User: The target is the calcium/calmodulin-dependent protein kinase II association-domain domain-containing protein from Bacteroidota.

Target sequence: MKHLFICSTLLFVLPMACRQADTQTQTATTTFDEGKETAAILQVIEGETKCFFDGNYDCWAKHWVHQPYAMQAWNNDDGTYDAAIGWEKINAQGKEWIEKYYKNGKNVVHPVVKREKPQVKFYGENVAYLLWKQYNANSAKTHYIISQETRLMEKHDGAWQIANVSAFWNAKSRVSVDSLNAILP

Starting antibody Fv, numbered sequentially along each chain: VH: QVQLVQSGSELKKPGASVKVSCKASGYDFLLSAINWVRQAPGQGLEWMGWIDADSVEPTYAQGFTGRFVFSLDTSVSTAYLQISSLKAEDTAVYYCARSRYRFYHAIIHLGAMDVWGQGTTVTVSS VL: DIQMTQSPSTLSASVGDRVTITCRASQSVLSFLAWYQQKPGKAPKLLIYKASTLQSGVPSRFSGSGSGTEFTLTISSLQPDDFATYYCQQYFSVPLTFGQGTKLEIK

Computed backbone of the complex, before any changes:
Amino acid sequence: MKHLFICSTLLFVLPMACRQADTQTQTATTTFDEGKETAAILQVIEGETKCFFDGNYDCWAKHWVHQPYAMQAWNNDDGTYDAAIGWEKINAQGKEWIEKYYKNGKNVVHPVVKREKPQVKFYGENVAYLLWKQYNANSAKTHYIISQETRLMEKHDGAWQIANVSAFWNAKSRVSVDSLNAILP
Amino acid sequence: QVQLVQSGSELKKPGASVKVSCKASGYDFLLSAINWVRQAPGQGLEWMGWIDADSVEPTYAQGFTGRFVFSLDTSVSTAYLQISSLKAEDTAVYYCARSRYRFYHAIIHLGAMDVWGQGTTVTVSS
Amino acid sequence: DIQMTQSPSTLSASVGDRVTITCRASQSVLSFLAWYQQKPGKAPKLLIYKASTLQSGVPSRFSGSGSGTEFTLTISSLQPDDFATYYCQQYFSVPLTFGQGTKLEIK
């Protein structure tokens, strides 16, 4: 069993071994393309966010692992934290916030979020760990508050799903809209 | 220790102005909004509005869109309530109260009023 | 505007009693409801937020329940320090609104 190496420009893909006239004798039985899988994971992460703020519950919920070990958590600036442990809690919180946005929130503007390029680590073919810096706009969209984000992703039946969200908010790290345009165009 | 300390009581004549201060300490002032709450003698609590410390944007309840002005001086972590053209009916205790930023997903929202100033009595009499 | 209505307006009780105060919203506020305690001449103090979460430093004899339009503050065993006026307050939408208050008096 031999891996095909791509000789091209992808930073996250193993180098492709280029074989001249004998490449037709080589059979690949399994191919794992980290670049392709990373793109799929990012679509799930962006899709979960979009569906949530569109108020599309069915779309939002399908992006999550529906298990007791699923979790989302973040810190507060007073040394406390909030955590939803297990899909039932995540689901209950998500439903409540989706309902809030549609009950009085006809004027609710989707939060403006900018994400730096994530670092991605695969653990085999079915688990990925991601981390990035995220800029989260205040309601007036005058400044961003920075969070360090992590995701644990699991692949089930050919689809990536979120198993863990952790956000570490650094509220002392503020960036004006103009300053961010100079840093992250 | 988180505190909101308000300026002292004021005795004013109708038509005058007053400016109540609310100095915050022990926390990051920019991660919050300052609510102003009025309590007339013998009455309940009435939300006047808030000012977001990060954006410096005030929000006023409908009955407070005229003579009442919220402002901030973020360099000294202080919120202000100015009431112009004072009327006898403005006689009340005025409270400042912090609503802290809370986070859910990518949402930044305001929590309940978890820390209150001691109140400033404004008395308007001729 | 979301109107908040408390009942009863006045409640007389003895030390050791279990007391309940109810709060009704004119439309759903989901779980975005807080309870405050105010003693004469003092600022209000946050007791409960998010309908049922106890604020740090508040005694465990206080509890909150409910969601949507109906909410309850319960004091499981009334202490002398608990005689005060209690307010519910929605923070679901602007304008934020308080209930009219419930005065808890010693019997």
């Amino acid at each position: 069993m031999k891996h095909l190496f791509i000789c091209s420009t992808l930073l996250f893909v193993l180098p492709m071994a280029c074989r001249q006239a004998d490449t037709q004798t080589q059979t690949a039985t399994t191919t794992f393309d980290e670049g392709k899988e990373t793109a799929a994971i990012l679509q799930v992460i962006e899709g979960e966010t979009k569906c949530f703020f569109d108020g599309n519950y069915d779309c939002w919920a399908k992006h999550w692992v529906h298990q007791p070990y699923a979790m989302q958590a973040w810190n507060n600036d007073d040394g406390t934290y909030d955590a939803a442990i297990g899909w039932e809690k995540i689901n209950a919180q998500g439903k409540e916030w989706i309902e809030k946005y549609y009950k009085n929130g006809k004027n609710v503007v989707h939060p403006v979020v900018k994400r730096e390029k994530p670092q991605v680590k695969f653990y085999g073919e079915n688990v990925a760990y991601l981390l990035w810096k995220q800029y989260n706009a205040n309601s007036a969209k005058t400044h961003y508050i920075i969070s360090q984000e992590t995701r644990l992703m699991e692949k089930h039946d050919g689809a990536w799903q979120i198993a863990n969200v952790s956000a570490f908010w650094n509220a002392k790290s503020r960036v004006s809209v103009d300053s961010l345009n100079a840093i992250l165009p | 220790q988180v505190q909101l300390v308000q300026s002292g009581s004021e005795l004013k004549k109708p038509g005058a102005s007053v400016k109540v201060s609310c100095k915050a300490s022990g926390y990051d002032f920019l991660l919050s909004a300052i609510n102003w709450v009025r309590q007339a003698p013998g009455q309940g609590l009435e939300w006047m509005g808030w000012i977001d410390a990060d954006s410096v944007e005030p929000t006023y309840a409908q009955g407070f869109t005229g003579r009442f002005v919220f402002s901030l001086d973020t360099s000294v972590s202080t919120a202000y309530l100015q009431i112009s053209s004072l009327k006898a009916e403005d006689t009340a205790v005025y409270y400042c109260a912090r609503s802290r930023y809370r986070f859910y997903h990518a949402i930044i929202h305001l929590g309940a009023m978890d820390v209150w100033g001691q109140g400033t009595t404004v008395t308007v009499s001729s | 505007d979301i109107q908040m209505t408390q009942s009863p307006s006045t409640l007389s009780a003895s030390v050791g009693d279990r007391v309940t105060i109810t709060c009704r919203a004119s439309q759903s506020v989901l779980s975005f409801l807080a309870w405050y305690q105010q003693k004469p001449g003092k600022a209000p103090k946050l007791l409960i937020y998010k309908a049922s979460t106890l604020q740090s430093g508040v005694p465990s004899r206080f509890s909150g329940s409910g969601s949507g339009t109906e909410f309850t503050l319960t004091i499981s065993s009334l202490q002398p320090d608990d005689f005060a006026t209690y307010y519910c307050q929605q923070y679901f939408s602007v304008p934020l609104t308080f209930g009219q208050g419930t005065k808890l008096e010693i019997k």

Model: All structures and binding effects discussed here are computed, not measured.

User: What does light L30T do? Leu30, in CDR-L1, lies against the target's Glu96, Glu99 and Lys100.

Model: The modelled interface improves, so the change stays. Thr30 still touches both glutamates and hydrogen-bonds to Glu96. A small hydroxyl side chain probably suits this charged helix better than a purely hydrophobic one.

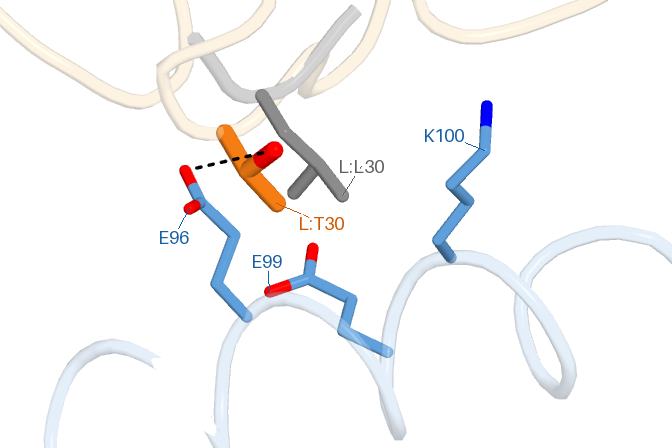
Light L30T beside target Glu96, Glu99 and Lys100, with the old side chain gray, the new one orange and target residues blue. The close-ups each come from a single predicted structure, whose polar contacts are dashed; the text counts only contacts that most of the models share.

User: What about light S28E+F32M+S93T? On the target, Ser28 hydrogen-bonds to Glu99, Phe32 covers Glu96, Trp97 and Lys100, and Ser93 grazes Lys100 and Asn104.

Model: This ranks lower than the best design so far. Thr93 hydrogen-bonds to target Asn104, but Glu28 brings negative charge near Glu99, and both Met32 and light Lys50 lose contact with Glu96. Repulsion and poorer packing may contribute, though no change is isolated.

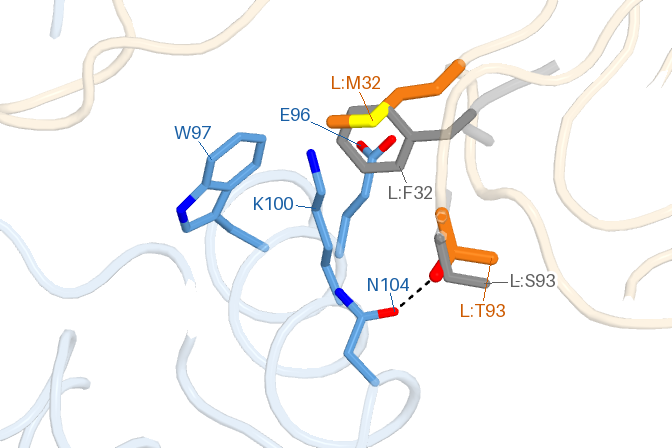
Light F32M and S93T with target Glu96, Trp97, Lys100 and Asn104.

User: And heavy A106G? Ala106, in CDR-H3, brushes the target's Phe53, Pro111, Val113, Gln134 and Asn136.

Model: It comes out ahead in the prediction and is carried forward. Gly106 makes only faint contacts, but heavy Ile107 now reaches target Pro111. Losing the methyl group may let the loop settle more closely.

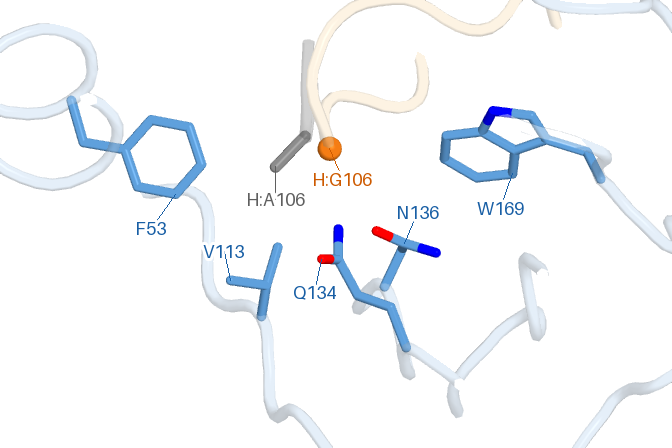
Heavy A106G among target Phe53, Val113, Gln134, Asn136 and Trp169.

User: Does light T53S matter? Thr53, in CDR-L2, has no lasting contact with the target.

Model: The ranking is essentially unchanged, and Thr53 stays. Serine makes no lasting contact either, so the interface probably has no use for the methyl group.

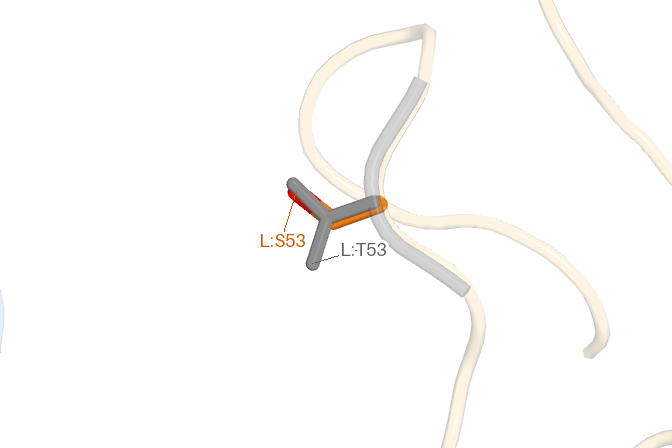
Light T53S, with no target residue near enough to draw.

User: Take heavy L30I+G106L with light F32W. Leu30 grazes target Arg174, Gly106 skims the surface around Val113, and Phe32 covers Glu96, Trp97 and Lys100.

Model: The combination is inferior by the score. Ile30 rests on target Arg174, Trp32 keeps the same partners, and Leu106 meets Thr49 and Phe53. However, heavy His105 leaves target Phe52, and heavy Ile107 leaves Pro111. Bulk at heavy 106 may displace the loop, but the other changes could share the blame.

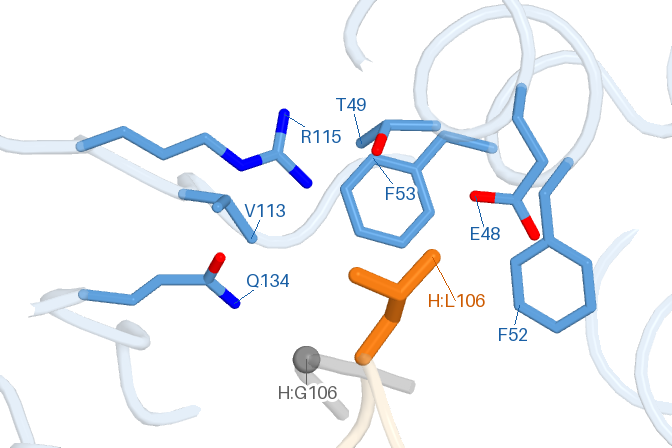
Heavy G106L near target Glu48, Thr49, Phe52, Phe53 and Val113.

User: How does light S31N fare? Ser31 hydrogen-bonds to target Glu96 through both backbone and side chain.

Model: The modelled interface deteriorates. Asn31 still bonds to Glu96, but no longer through its backbone, and light Thr30, Phe32 and Lys50 lose their interactions with that glutamate. The larger amide seems to upset a closely fitted network.

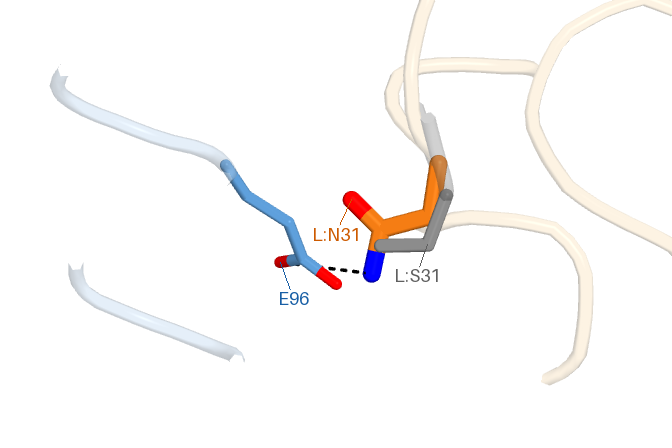
Light S31N beside target Glu96.

User: What happens with heavy Y104W? Tyr104 sits among the target's Phe52, Trp74, Gln93 and Trp97.

Model: The design ranks far lower. Trp104 keeps those neighbours and adds target Gln72, so the contacts alone do not explain the drop. Perhaps this aromatic pocket fits tyrosine's shape and hydroxyl too closely to accept a larger ring system.

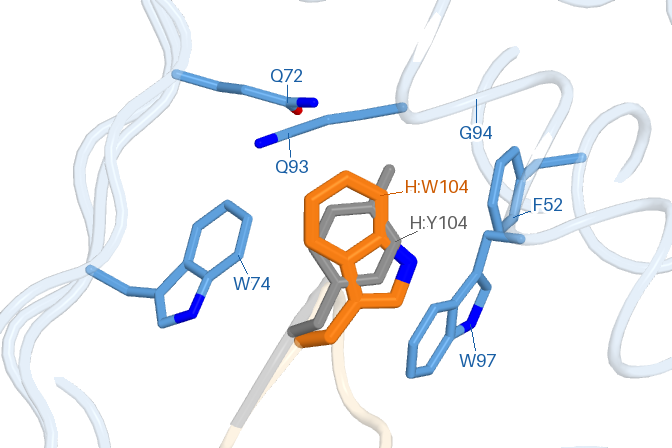
Heavy Y104W among target Phe52, Gln72, Trp74, Gln93, Gly94 and Trp97.

User: And heavy Y101L? Tyr101, in CDR-H3, rests on target Ile145.

Model: It comes out level in the prediction and is not adopted. Leu101 only brushes target Asp77 and Ile145, while heavy Ile108 picks up Asn136. The ring appears to contribute little.

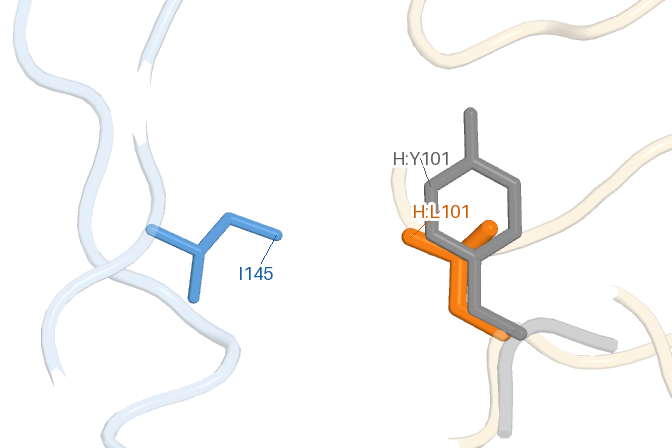
Heavy Y101L beside target Ile145.

User: What of heavy D52E? Asp52, in CDR-H2, does not consistently reach the target.

Model: The score barely moves, so Asp52 remains for now. Glu52 grazes target Ser139, heavy Ile108 gains Asn136, and heavy Asp54 loses its salt bridge to Arg174. These shifts may cancel.

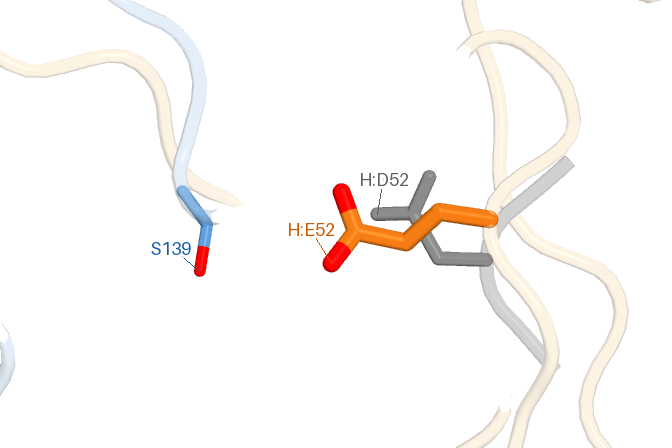
Heavy D52E near target Ser139.

User: How about heavy R100P? Arg100 lies against target Asp78 and forms a salt bridge with it.

Model: It ranks about the same and is set aside. Pro100 has no stable target contact, and heavy Phe103 leaves target Ala171. The salt bridge may be worth little because water competes for both charges.

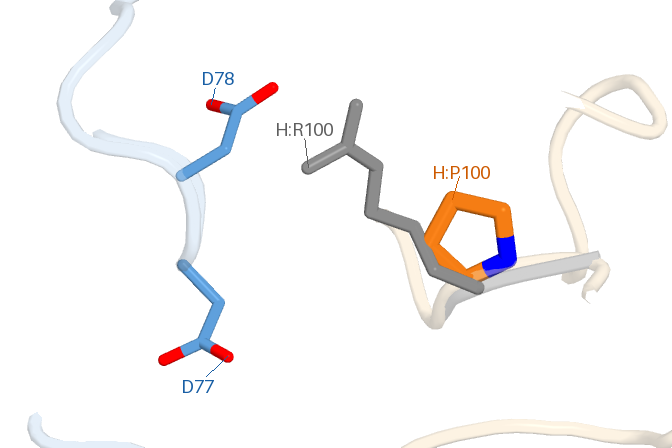
Heavy R100P near target Asp77 and Asp78.

User: Consider heavy L31F+S55F+H105Y. Leu31 contacts target Ala171, Ser55 grazes Ala140, and His105 hydrogen-bonds to Glu48 while leaning on Phe52.

Model: This falls far behind in the prediction. Phe31 meets target Ile145 and Arg174, Phe55 meets Ala140, and Tyr105 keeps its partners while adding Trp60. Heavy Arg102 loses a salt bridge to target Asp82. The larger side chains may crowd the site, but their effects cannot be separated.

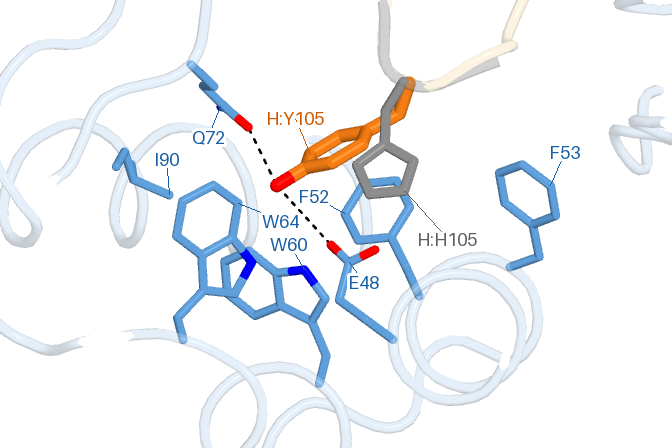
Heavy H105Y with nearby target residues, including Glu48, Phe52, Phe53 and Trp60.

User: What does heavy Y104K do in place of the tyrosine's contacts with target Phe52, Trp74, Gln93 and Trp97?

Model: The modelled interface deteriorates. Lys104 forms a salt bridge with target Asp82, but heavy Arg102 loses its own. Position 104 also lets go of target Phe52 and Gln93, and heavy Phe103 loses its backbone bond to Trp74. Together with the tryptophan result, this suggests a pocket specific for tyrosine's shape.

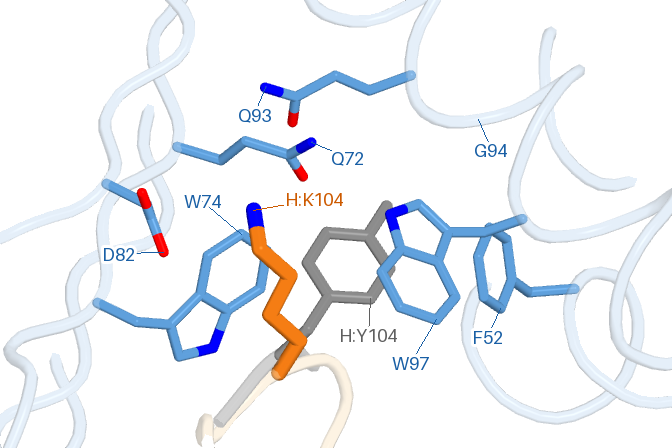
Heavy Y104K with nearby target residues, including Phe52, Trp74, Asp82 and Trp97.

User: And light S28G? Ser28 now makes only faint contact with target Glu99.

Model: By the score it is inferior. Gly28 makes no lasting contact, light Thr30 loses its bond to target Glu96, and heavy Arg102 its bridge to Asp82. Glycine may loosen CDR-L1, so serine could matter for loop shape.

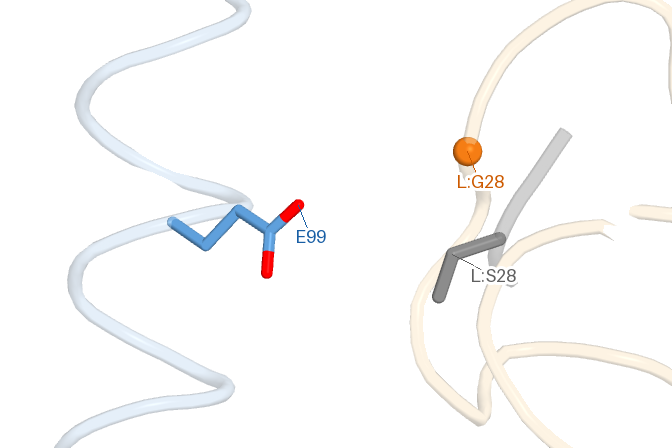
Light S28G near target Glu99.

User: What about heavy Y101N, replacing the ring that rests on target Ile145?

Model: The prediction shows no real difference, and Tyr101 stays. Like leucine, Asn101 merely skims target Asp77 and Ile145, while heavy Ile108 gains Asn136. The position seems to tolerate polar and hydrophobic residues alike.

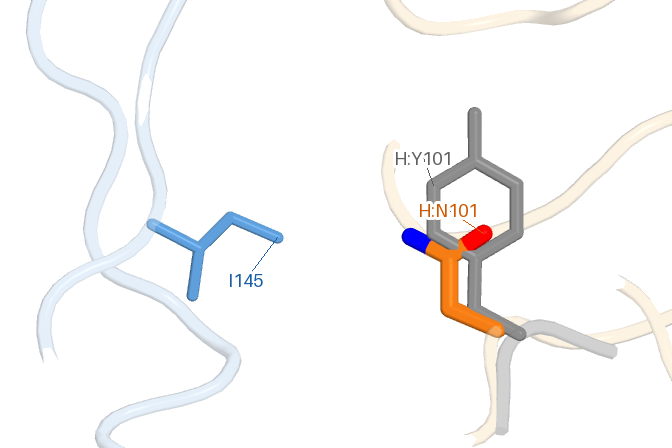
Heavy Y101N beside target Ile145.

User: How does heavy F103I compare? Phe103 contacts target Asn76, Trp169 and Ala171, and its backbone bonds to Trp74.

Model: It ranks lower. Ile103 keeps the backbone bond and touches target Trp74 and Trp169, but gives up Asn76 and Ala171. Heavy Ile108 also leaves target Ile145, and heavy Arg102 leaves Asp82. A flat ring probably spans this surface better than a branched chain.

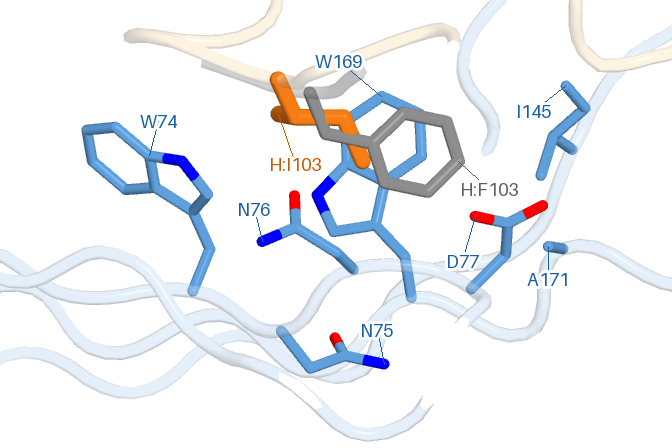
Heavy F103I with nearby target residues, including Trp74, Asn76, Trp169 and Ala171.

User: What about heavy L31N+D52E+S99A? Leu31 lies on target Ala171, while Asp52 and Ser99 have no lasting target contact.

Model: The modelled interface improves, and all three changes are kept. Asn31 hydrogen-bonds to the backbone of target Ala171, Glu52 grazes Ser139, Ala99 stays clear, and heavy Asp54 now rests on Asn138. The new bond is a plausible cause, as D52E alone is neutral, but S99A or a joint effect could also be responsible.

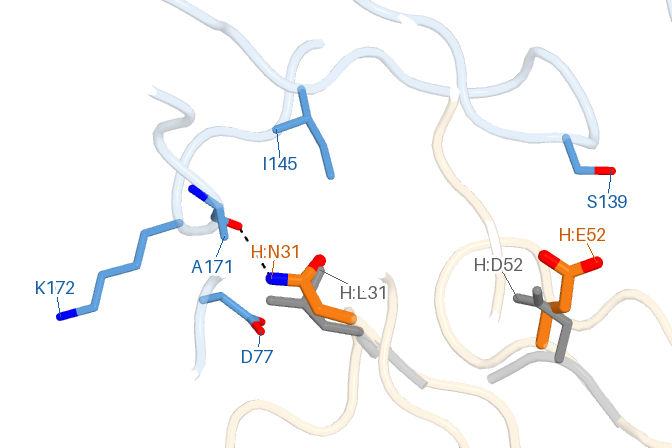
Heavy L31N and D52E with target Asp77, Ser139, Ile145, Ala171 and Lys172.

User: Which design is best overall?

Model: The one carrying light L30T and heavy L31N+D52E+S99A+A106G. It ranks far higher than the start, and its interface is predicted with confidence.

Final sequence: VH: QVQLVQSGSELKKPGASVKVSCKASGYDFLNSAINWVRQAPGQGLEWMGWIEADSVEPTYAQGFTGRFVFSLDTSVSTAYLQISSLKAEDTAVYYCARARYRFYHGIIHLGAMDVWGQGTTVTVSS VL: DIQMTQSPSTLSASVGDRVTITCRASQSVTSFLAWYQQKPGKAPKLLIYKASTLQSGVPSRFSGSGSGTEFTLTISSLQPDDFATYYCQQYFSVPLTFGQGTKLEIK

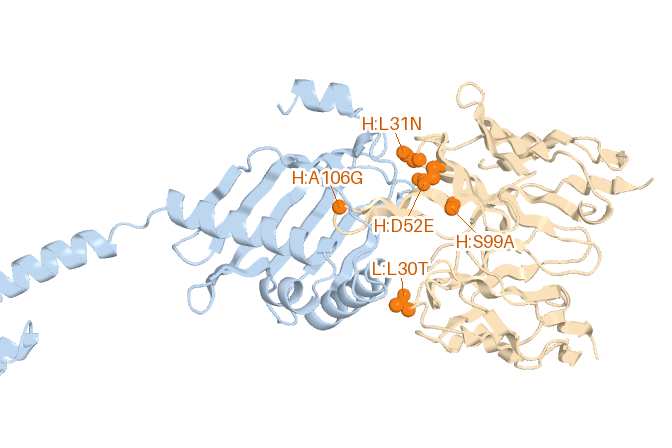
The final complex, with the target pale blue, the binder pale orange and side chains that differ from the start as orange spheres.

User: What does this target want from a binder?

Model: The predictions favor a closely fitted CDR-H3: tyrosine at heavy 104 among target Phe52, Trp74 and Trp97, phenylalanine at heavy 103 against Trp169, and glycine at heavy 106. Heavy His105 bonds to target Glu48, and heavy Ile107 and Ile108 add hydrophobic contact, though none of these is tested alone.

On the light chain, the predictions favor small hydroxyl residues at 28, 30 and 31, facing target Glu96 and Glu99, with Phe32 and Lys50 completing the network around Glu96. Asparagine at heavy 31 may help by bonding to the target's backbone. Heavy 100 and 101 and light 53 tolerate the changes tried.

The predictions argue against tryptophan or lysine at heavy 104, isoleucine at heavy 103, glycine at light 28 and asparagine at light 31. Less certainly, they discourage negative charge near target Glu99 and extra bulk at heavy 105 and 106.